The starting design is a 124-residue nanobody that sits against strands and neighboring loops of a Rhizobium DUF1488 domain-containing protein.

Target: MSLKFVTAFLRSSGENAMIILEEAGCNQIAVVDKQALLDVASPPRADETRLQENIELFCDIVRAKHCVKDIASDGRIHISAGDVSKWKSDPGHRH

Starting binder: QVQLVESGGGLVQPGGSLRLSCVASGFTASSISGYYMGWFRQAPGKEREGLSLIDYFDVSDTSYSDSVKGRFTISRDNAKNTVYLQMNSLKPEDTAVYYCVAILYPSGKWFVYWGQGTQVTVSS

Folding the sequences together gives this model.
């Protein structure tokens, strides 16, 4: 996996987030939906601090989805609450 | 050949304001499905920091880093293919080279294009 984190923003339009990653002169855009932000930790929050505190987890999910070409037709990788739940329940992701 | 041309940088005192502009050319917006423009900055000895993005297709879809939220405002003029960064309440910590960025999805891949940068210096 060689996608490197560039930056992330909480979007003003919907309390979801955008993550920008790069690999060898190309980029990948990911969108973290609001429910994923609420579910990634307790208490439920969808703010900038939640995003930044969990950025490594989200980037790992992006890399996994990128690897298997789980990319929407608009070119974005979408991270849902289901993706977060599945990731956190995998014993290999516990640190 | 995509080109981004920044302007508006300079020397300003703390508490002051500057407005940066960036004109994009070399591509057709109607032929792409993803198009963001925005601003990054890089201070000496630091990593490049993302500041703000705006979705070309939805002017209400803006994003800001916490370091500039409330002080900086991104906007655009689609007729001129230009994005602006209004920087208010400037601090010495805002001293950096400011880069315009365009992030495009023409087909199958995202591409990121950078301007040459414009220096902003906040000093008394």

Numbering is sequential along each chain, without an antibody scheme. All structures and outcomes are computed, with nothing measured in a lab.

In the binder's CDR3, W110 pairs backbones with target N27, rests against target N27, I29, G75 and R76, and hydrogen-bonds to target G75's backbone. CDR1's Y36 contacts target M18 and R76. In CDR2, L53 touches target F9, D61 forms a salt bridge with target R11, and T62 hydrogen-bonds to target S12. Each mutant is made from the running best, initially this design, and only improvements carry forward.

## Mutant 1: Y36→Q and W110→Y

In the predictions, Y36→Q with W110→Y appears to compromise binding severely. The mutant cannot be placed reliably, so its contacts are unknown. Losing the ring against target M18 and shrinking the one against target I29 could both matter.

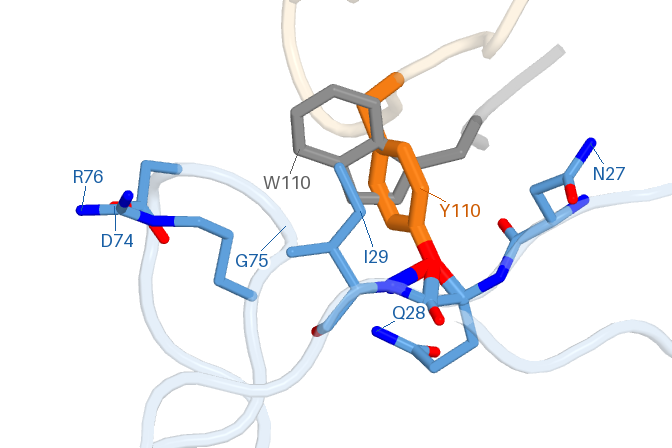
W110→Y, with the old side chain gray, the new one orange, and target residues including N27, I29 and R76 blue. Only one of the repeated predictions is pictured each time, with dashes for its possible hydrogen bonds; the text goes by what most predictions agree on, which may be fewer bonds.

## Mutant 2: D61→S and I103→V

The D61→S, I103→V variant is likely to bind far less avidly than the running best. No dependable pose emerges. Serine cannot form the salt bridge with target R11, and valine shortens a side chain that only grazes target I20 and I29, but their effects cannot be separated.

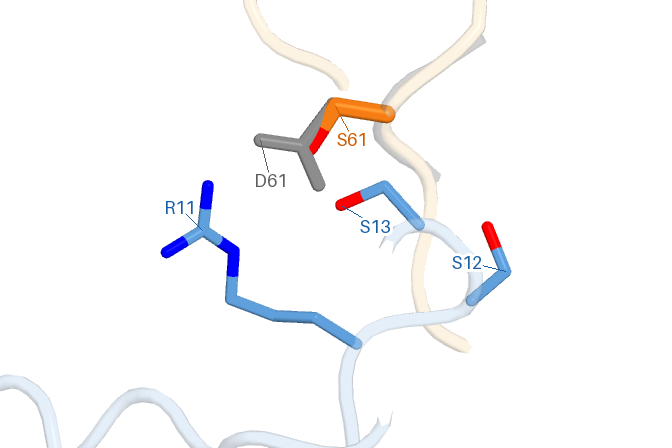
D61→S, overlaid on the earlier design's pose, near target R11, S12 and S13.

## Mutant 3: V112→L

Against the running best, V112→L is predicted to make a better binder. Valine rests against target N27, whereas leucine hydrogen-bonds to it through its own backbone. The longer side chain may help by settling CDR3 into a position that allows this bond. The mutation carries forward.

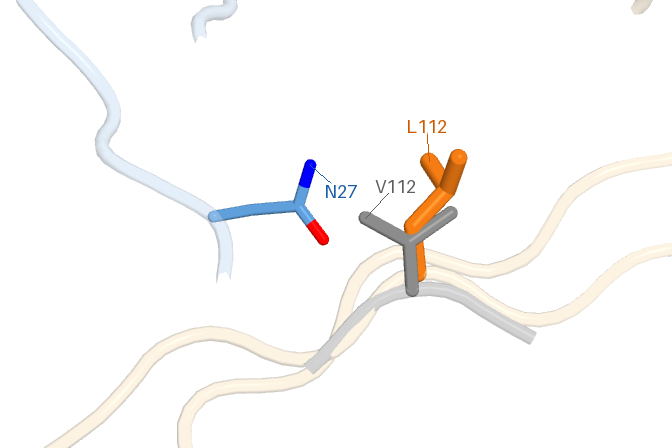
V112→L beside target N27.

## Mutant 4: Y36→G and W110→L

Predicted affinity for Y36→G with W110→L is severely compromised, and the binder's placement is uncertain. Glycine removes the side chain that meets target M18 and R76, while leucine lacks tryptophan's broad face and ring NH. Either loss could be responsible.

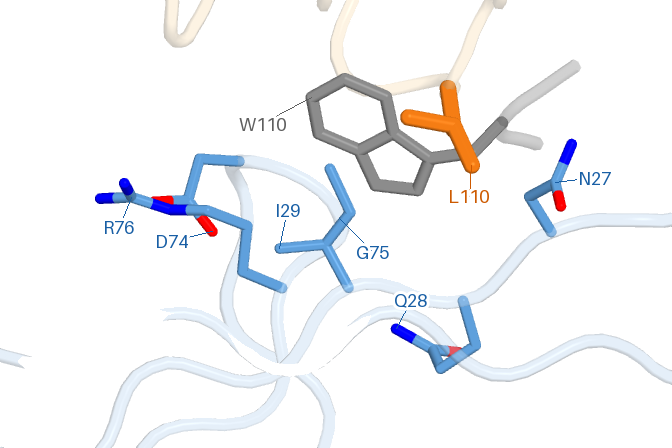
W110→L near target N27, I29, G75 and R76.

## Mutant 5: V59→P and Y105→F

V59→P with Y105→F, compared with the running best, is predicted to enhance affinity. Neither residue at binder position 59 makes steady target contact, and both rings at 105 lie against target D74 and G75, so the contacts do not explain the gain. Proline might stiffen CDR2, or the hydroxyl might be unhelpful. Both mutations carry forward.

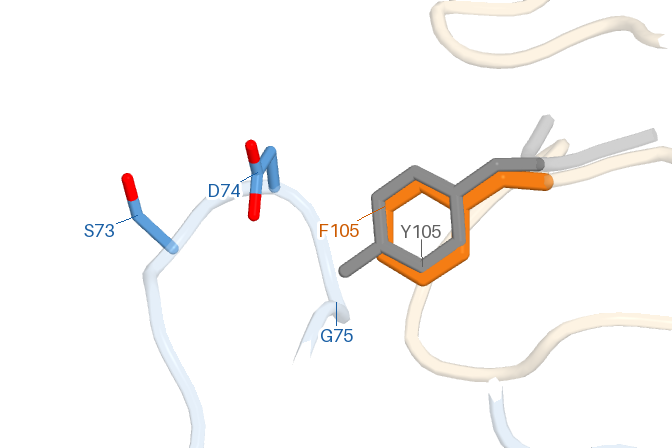
Y105→F beside target S73, D74 and G75.

## Mutant 6: F105→Y and L112→D

As modelled, F105→Y with L112→D appears to weaken binding sharply, leaving no trustworthy pose. Earlier designs dock with Y105, so suspicion falls on the charged aspartate replacing leucine beside target N27, although this pair does not isolate it.

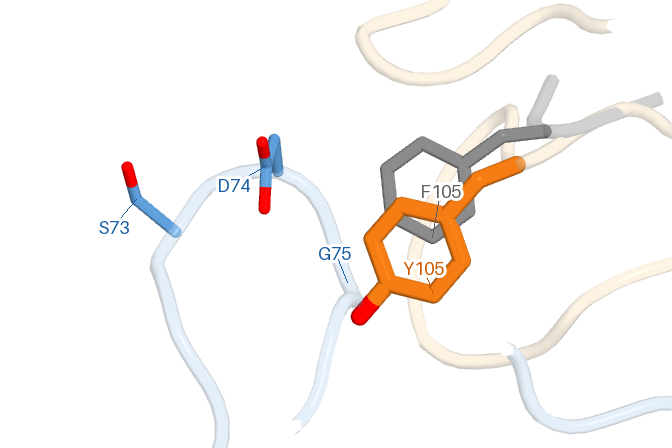
F105→Y beside target S73, D74 and G75.

## Mutant 7: W110→Q

The W110→Q variant is expected to bind much less avidly than the running best. This mutation alone leaves the docking unresolved. Glutamine can donate hydrogen bonds, but probably cannot replace the large, flat ring system spanning target N27, I29, G75 and R76.

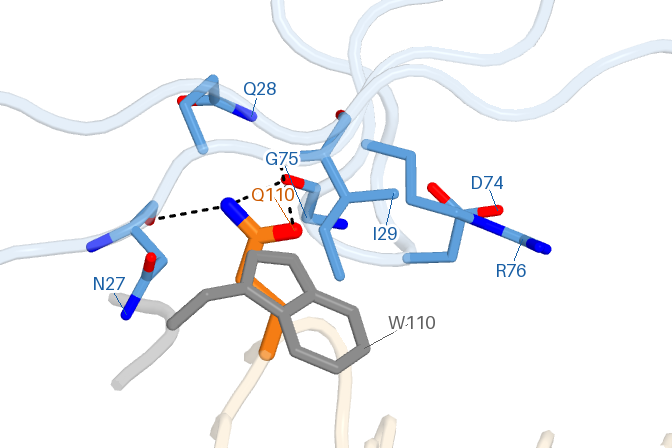
W110→Q near target N27, I29, G75 and R76.

## Mutant 8: W110→E and L112→N

Against the running best, W110→E with L112→N is predicted to make a far poorer binder. There is no reliable complex to inspect. Both mutations put polar groups in place of hydrophobic bulk around target N27, and such groups are costly to bury without suitable partners.

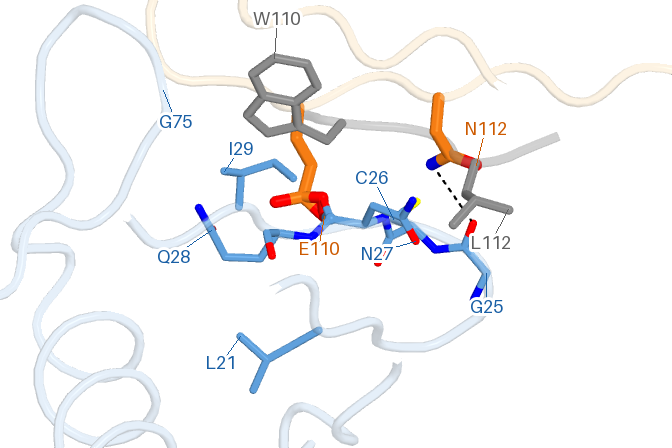
W110→E and L112→N near target C26, N27, I29 and G75.

## Mutant 9: L53→V

Computed affinity for L53→V is reduced. In the running best, leucine reaches target F9 and M18, but the shorter valine keeps only F9. Binder I103 gains contact with target I29, apparently too little to compensate.

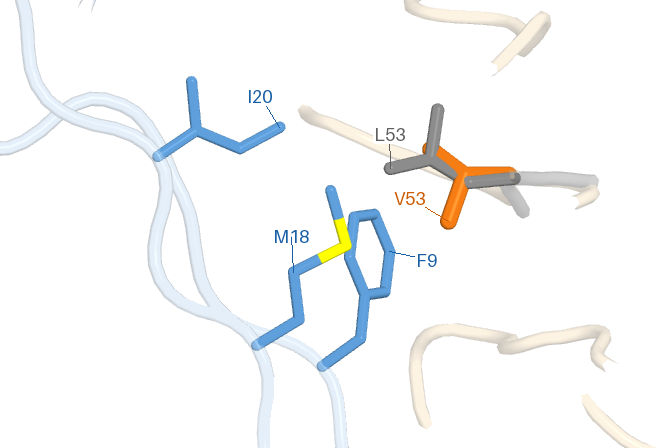
L53→V near target F9, M18 and I20.

## Mutant 10: D61→Q

D61→Q, compared with the running best, is predicted to reduce affinity. The salt bridge with target R11 becomes a hydrogen bond. Since neutral glutamine still reaches the arginine, the negative charge is probably what makes aspartate preferable.

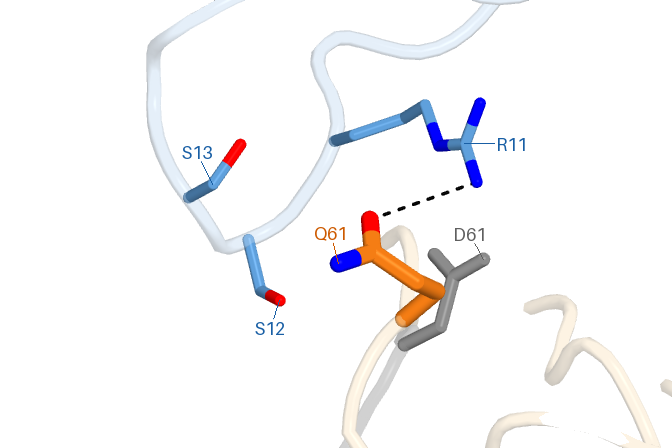
D61→Q near target R11, S12 and S13.

## Mutant 11: F111→Y

In the predictions, F111→Y appears to be neutral. Either ring leans on target C26, and the added hydroxyl finds no target partner. The running best keeps F111.

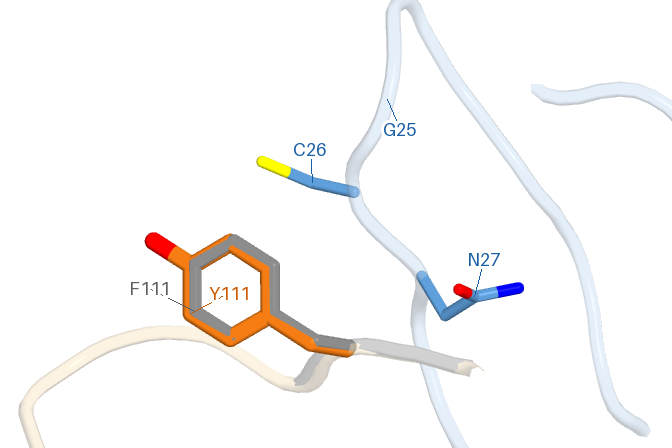
F111→Y beside target G25, C26 and N27.

## Mutant 12: Y36→E and L53→Y

The Y36→E, L53→Y variant is likely to bind far less avidly than the running best. Its binding mode is unclear. Glutamate could in principle attract target R76 but gives up the ring against target M18, while tyrosine may crowd the space beside target F9. Neither effect is isolated.

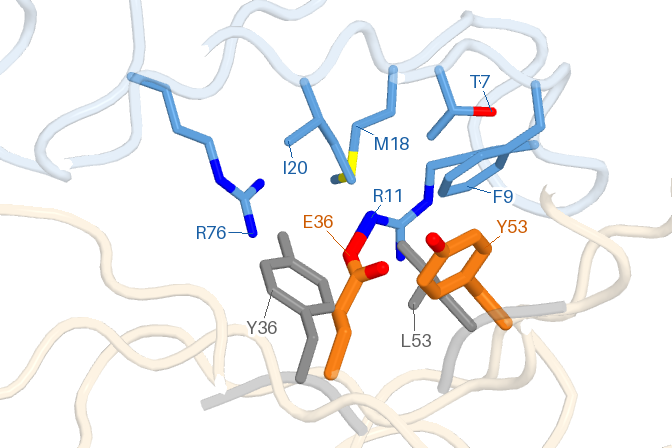
Y36→E and L53→Y near target F9, M18 and R76.

## Mutant 13: L112→V

Against the running best, L112→V is predicted to make a much poorer binder. Valine still touches target N27, but the backbone hydrogen bonds to that residue from binder positions 112 and 110 both disappear. Binder L53 also loses contact with target M18. This suggests that leucine helps seat the binder well beyond its own position.

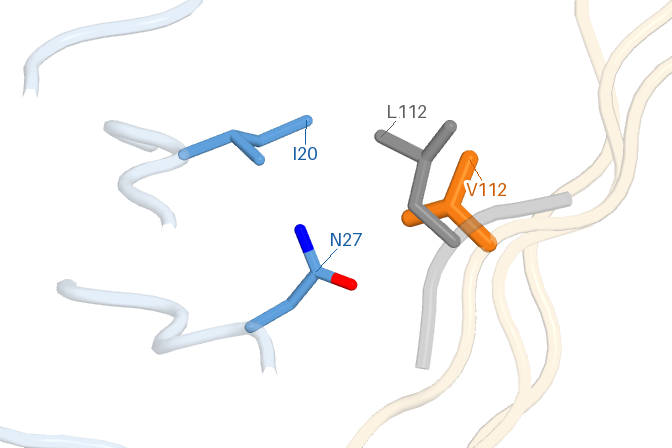
L112→V near target I20 and N27.

## Mutant 14: W110→Q and F111→Y

Predicted affinity for W110→Q with F111→Y is greatly diminished, and no convincing pose is found. Alone, F111→Y is neutral and W110→Q is highly damaging, so losing tryptophan's contacts is the likely cause.

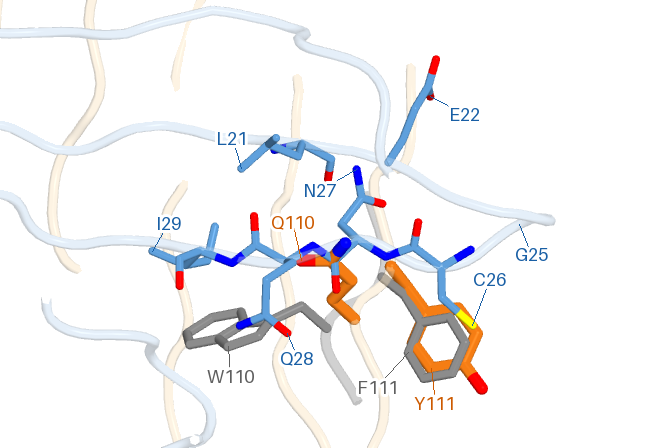
W110→Q and F111→Y, overlaid on the earlier design's pose, near target C26, N27 and I29.

## Mutant 15: F105→D

F105→D, compared with the running best, is predicted to reduce affinity steeply. Phenylalanine covers target D74 and G75, whereas aspartate only brushes D74, and binder Y36 stops packing against target R76. Lost ring surface and repulsion between the two aspartates plausibly both contribute.

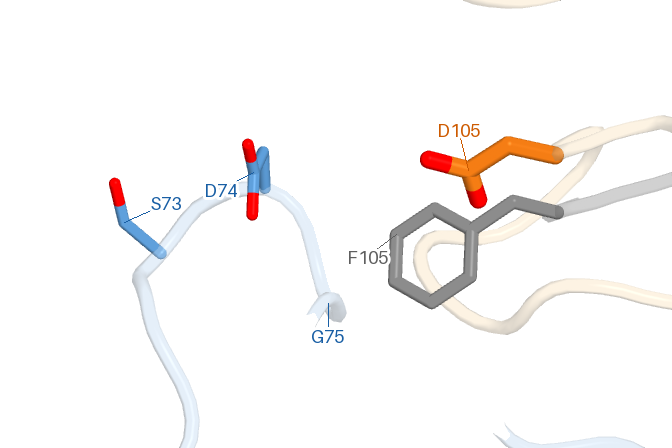
F105→D beside target S73, D74 and G75.

## Mutant 16: I103→L

As modelled, I103→L appears to boost binding. Isoleucine scarcely reaches target I20 and I29, while leucine nestles against both. Branching farther from the backbone seems to put the same hydrophobic bulk where it fits better, outweighing the loss of binder Y36's packing against target R76. The mutation is kept.

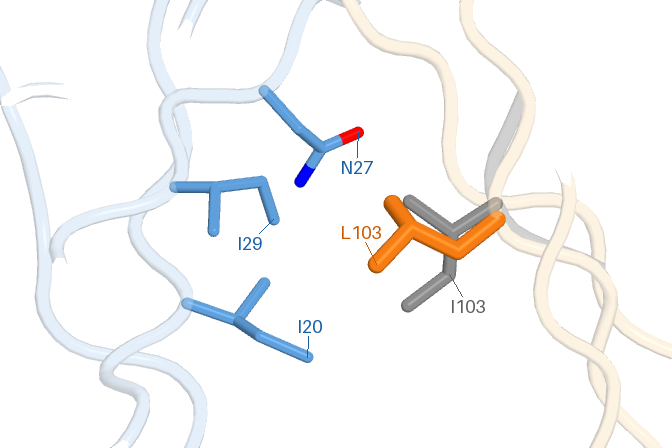
I103→L near target I20, N27 and I29.

## What this target wants

The overall best combines V59→P, I103→L, Y105→F and V112→L. It has a confidently modelled interface and is predicted to bind far better than the start.

Final binder: QVQLVESGGGLVQPGGSLRLSCVASGFTASSISGYYMGWFRQAPGKEREGLSLIDYFDPSDTSYSDSVKGRFTISRDNAKNTVYLQMNSLKPEDTAVYYCVALLFPSGKWFLYWGQGTQVTVSS

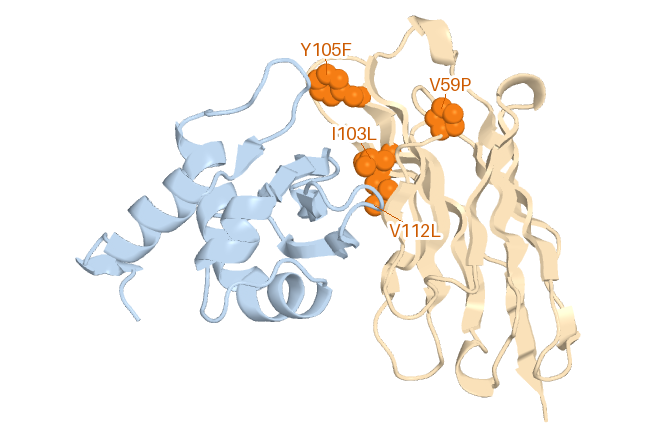
The final complex, with the target pale blue, the binder pale orange, and side chains that differ from the start as orange spheres.

The predictions favor a hydrophobic CDR3 whose backbone hydrogen-bonds to target N27. Binder W110 supplies a broad aromatic surface, L112 appears to support the backbone bonds, and L103 reaches target I20 and I29. An aromatic ring suits binder position 105, against target D74 and G75, and position 111 accepts phenylalanine or tyrosine. The separate contributions of binder P59 and F105 to their shared gain remain unknown.

Elsewhere in the binder, the predictions favor a negative charge at 61 facing target R11, and leucine over valine at 53 beside target F9. Y36, which touches target M18 and hydrogen-bonds to target R76, seems worth keeping, though it is never changed alone. Binder F40, against target V6 and T7, and binder T62, bonded to target S12, remain in the interface untested.

The predictions argue against replacing binder W110 with a smaller or polar residue, shortening L53 or L112 to valine, neutralizing D61, or placing an acidic side chain beside target D74.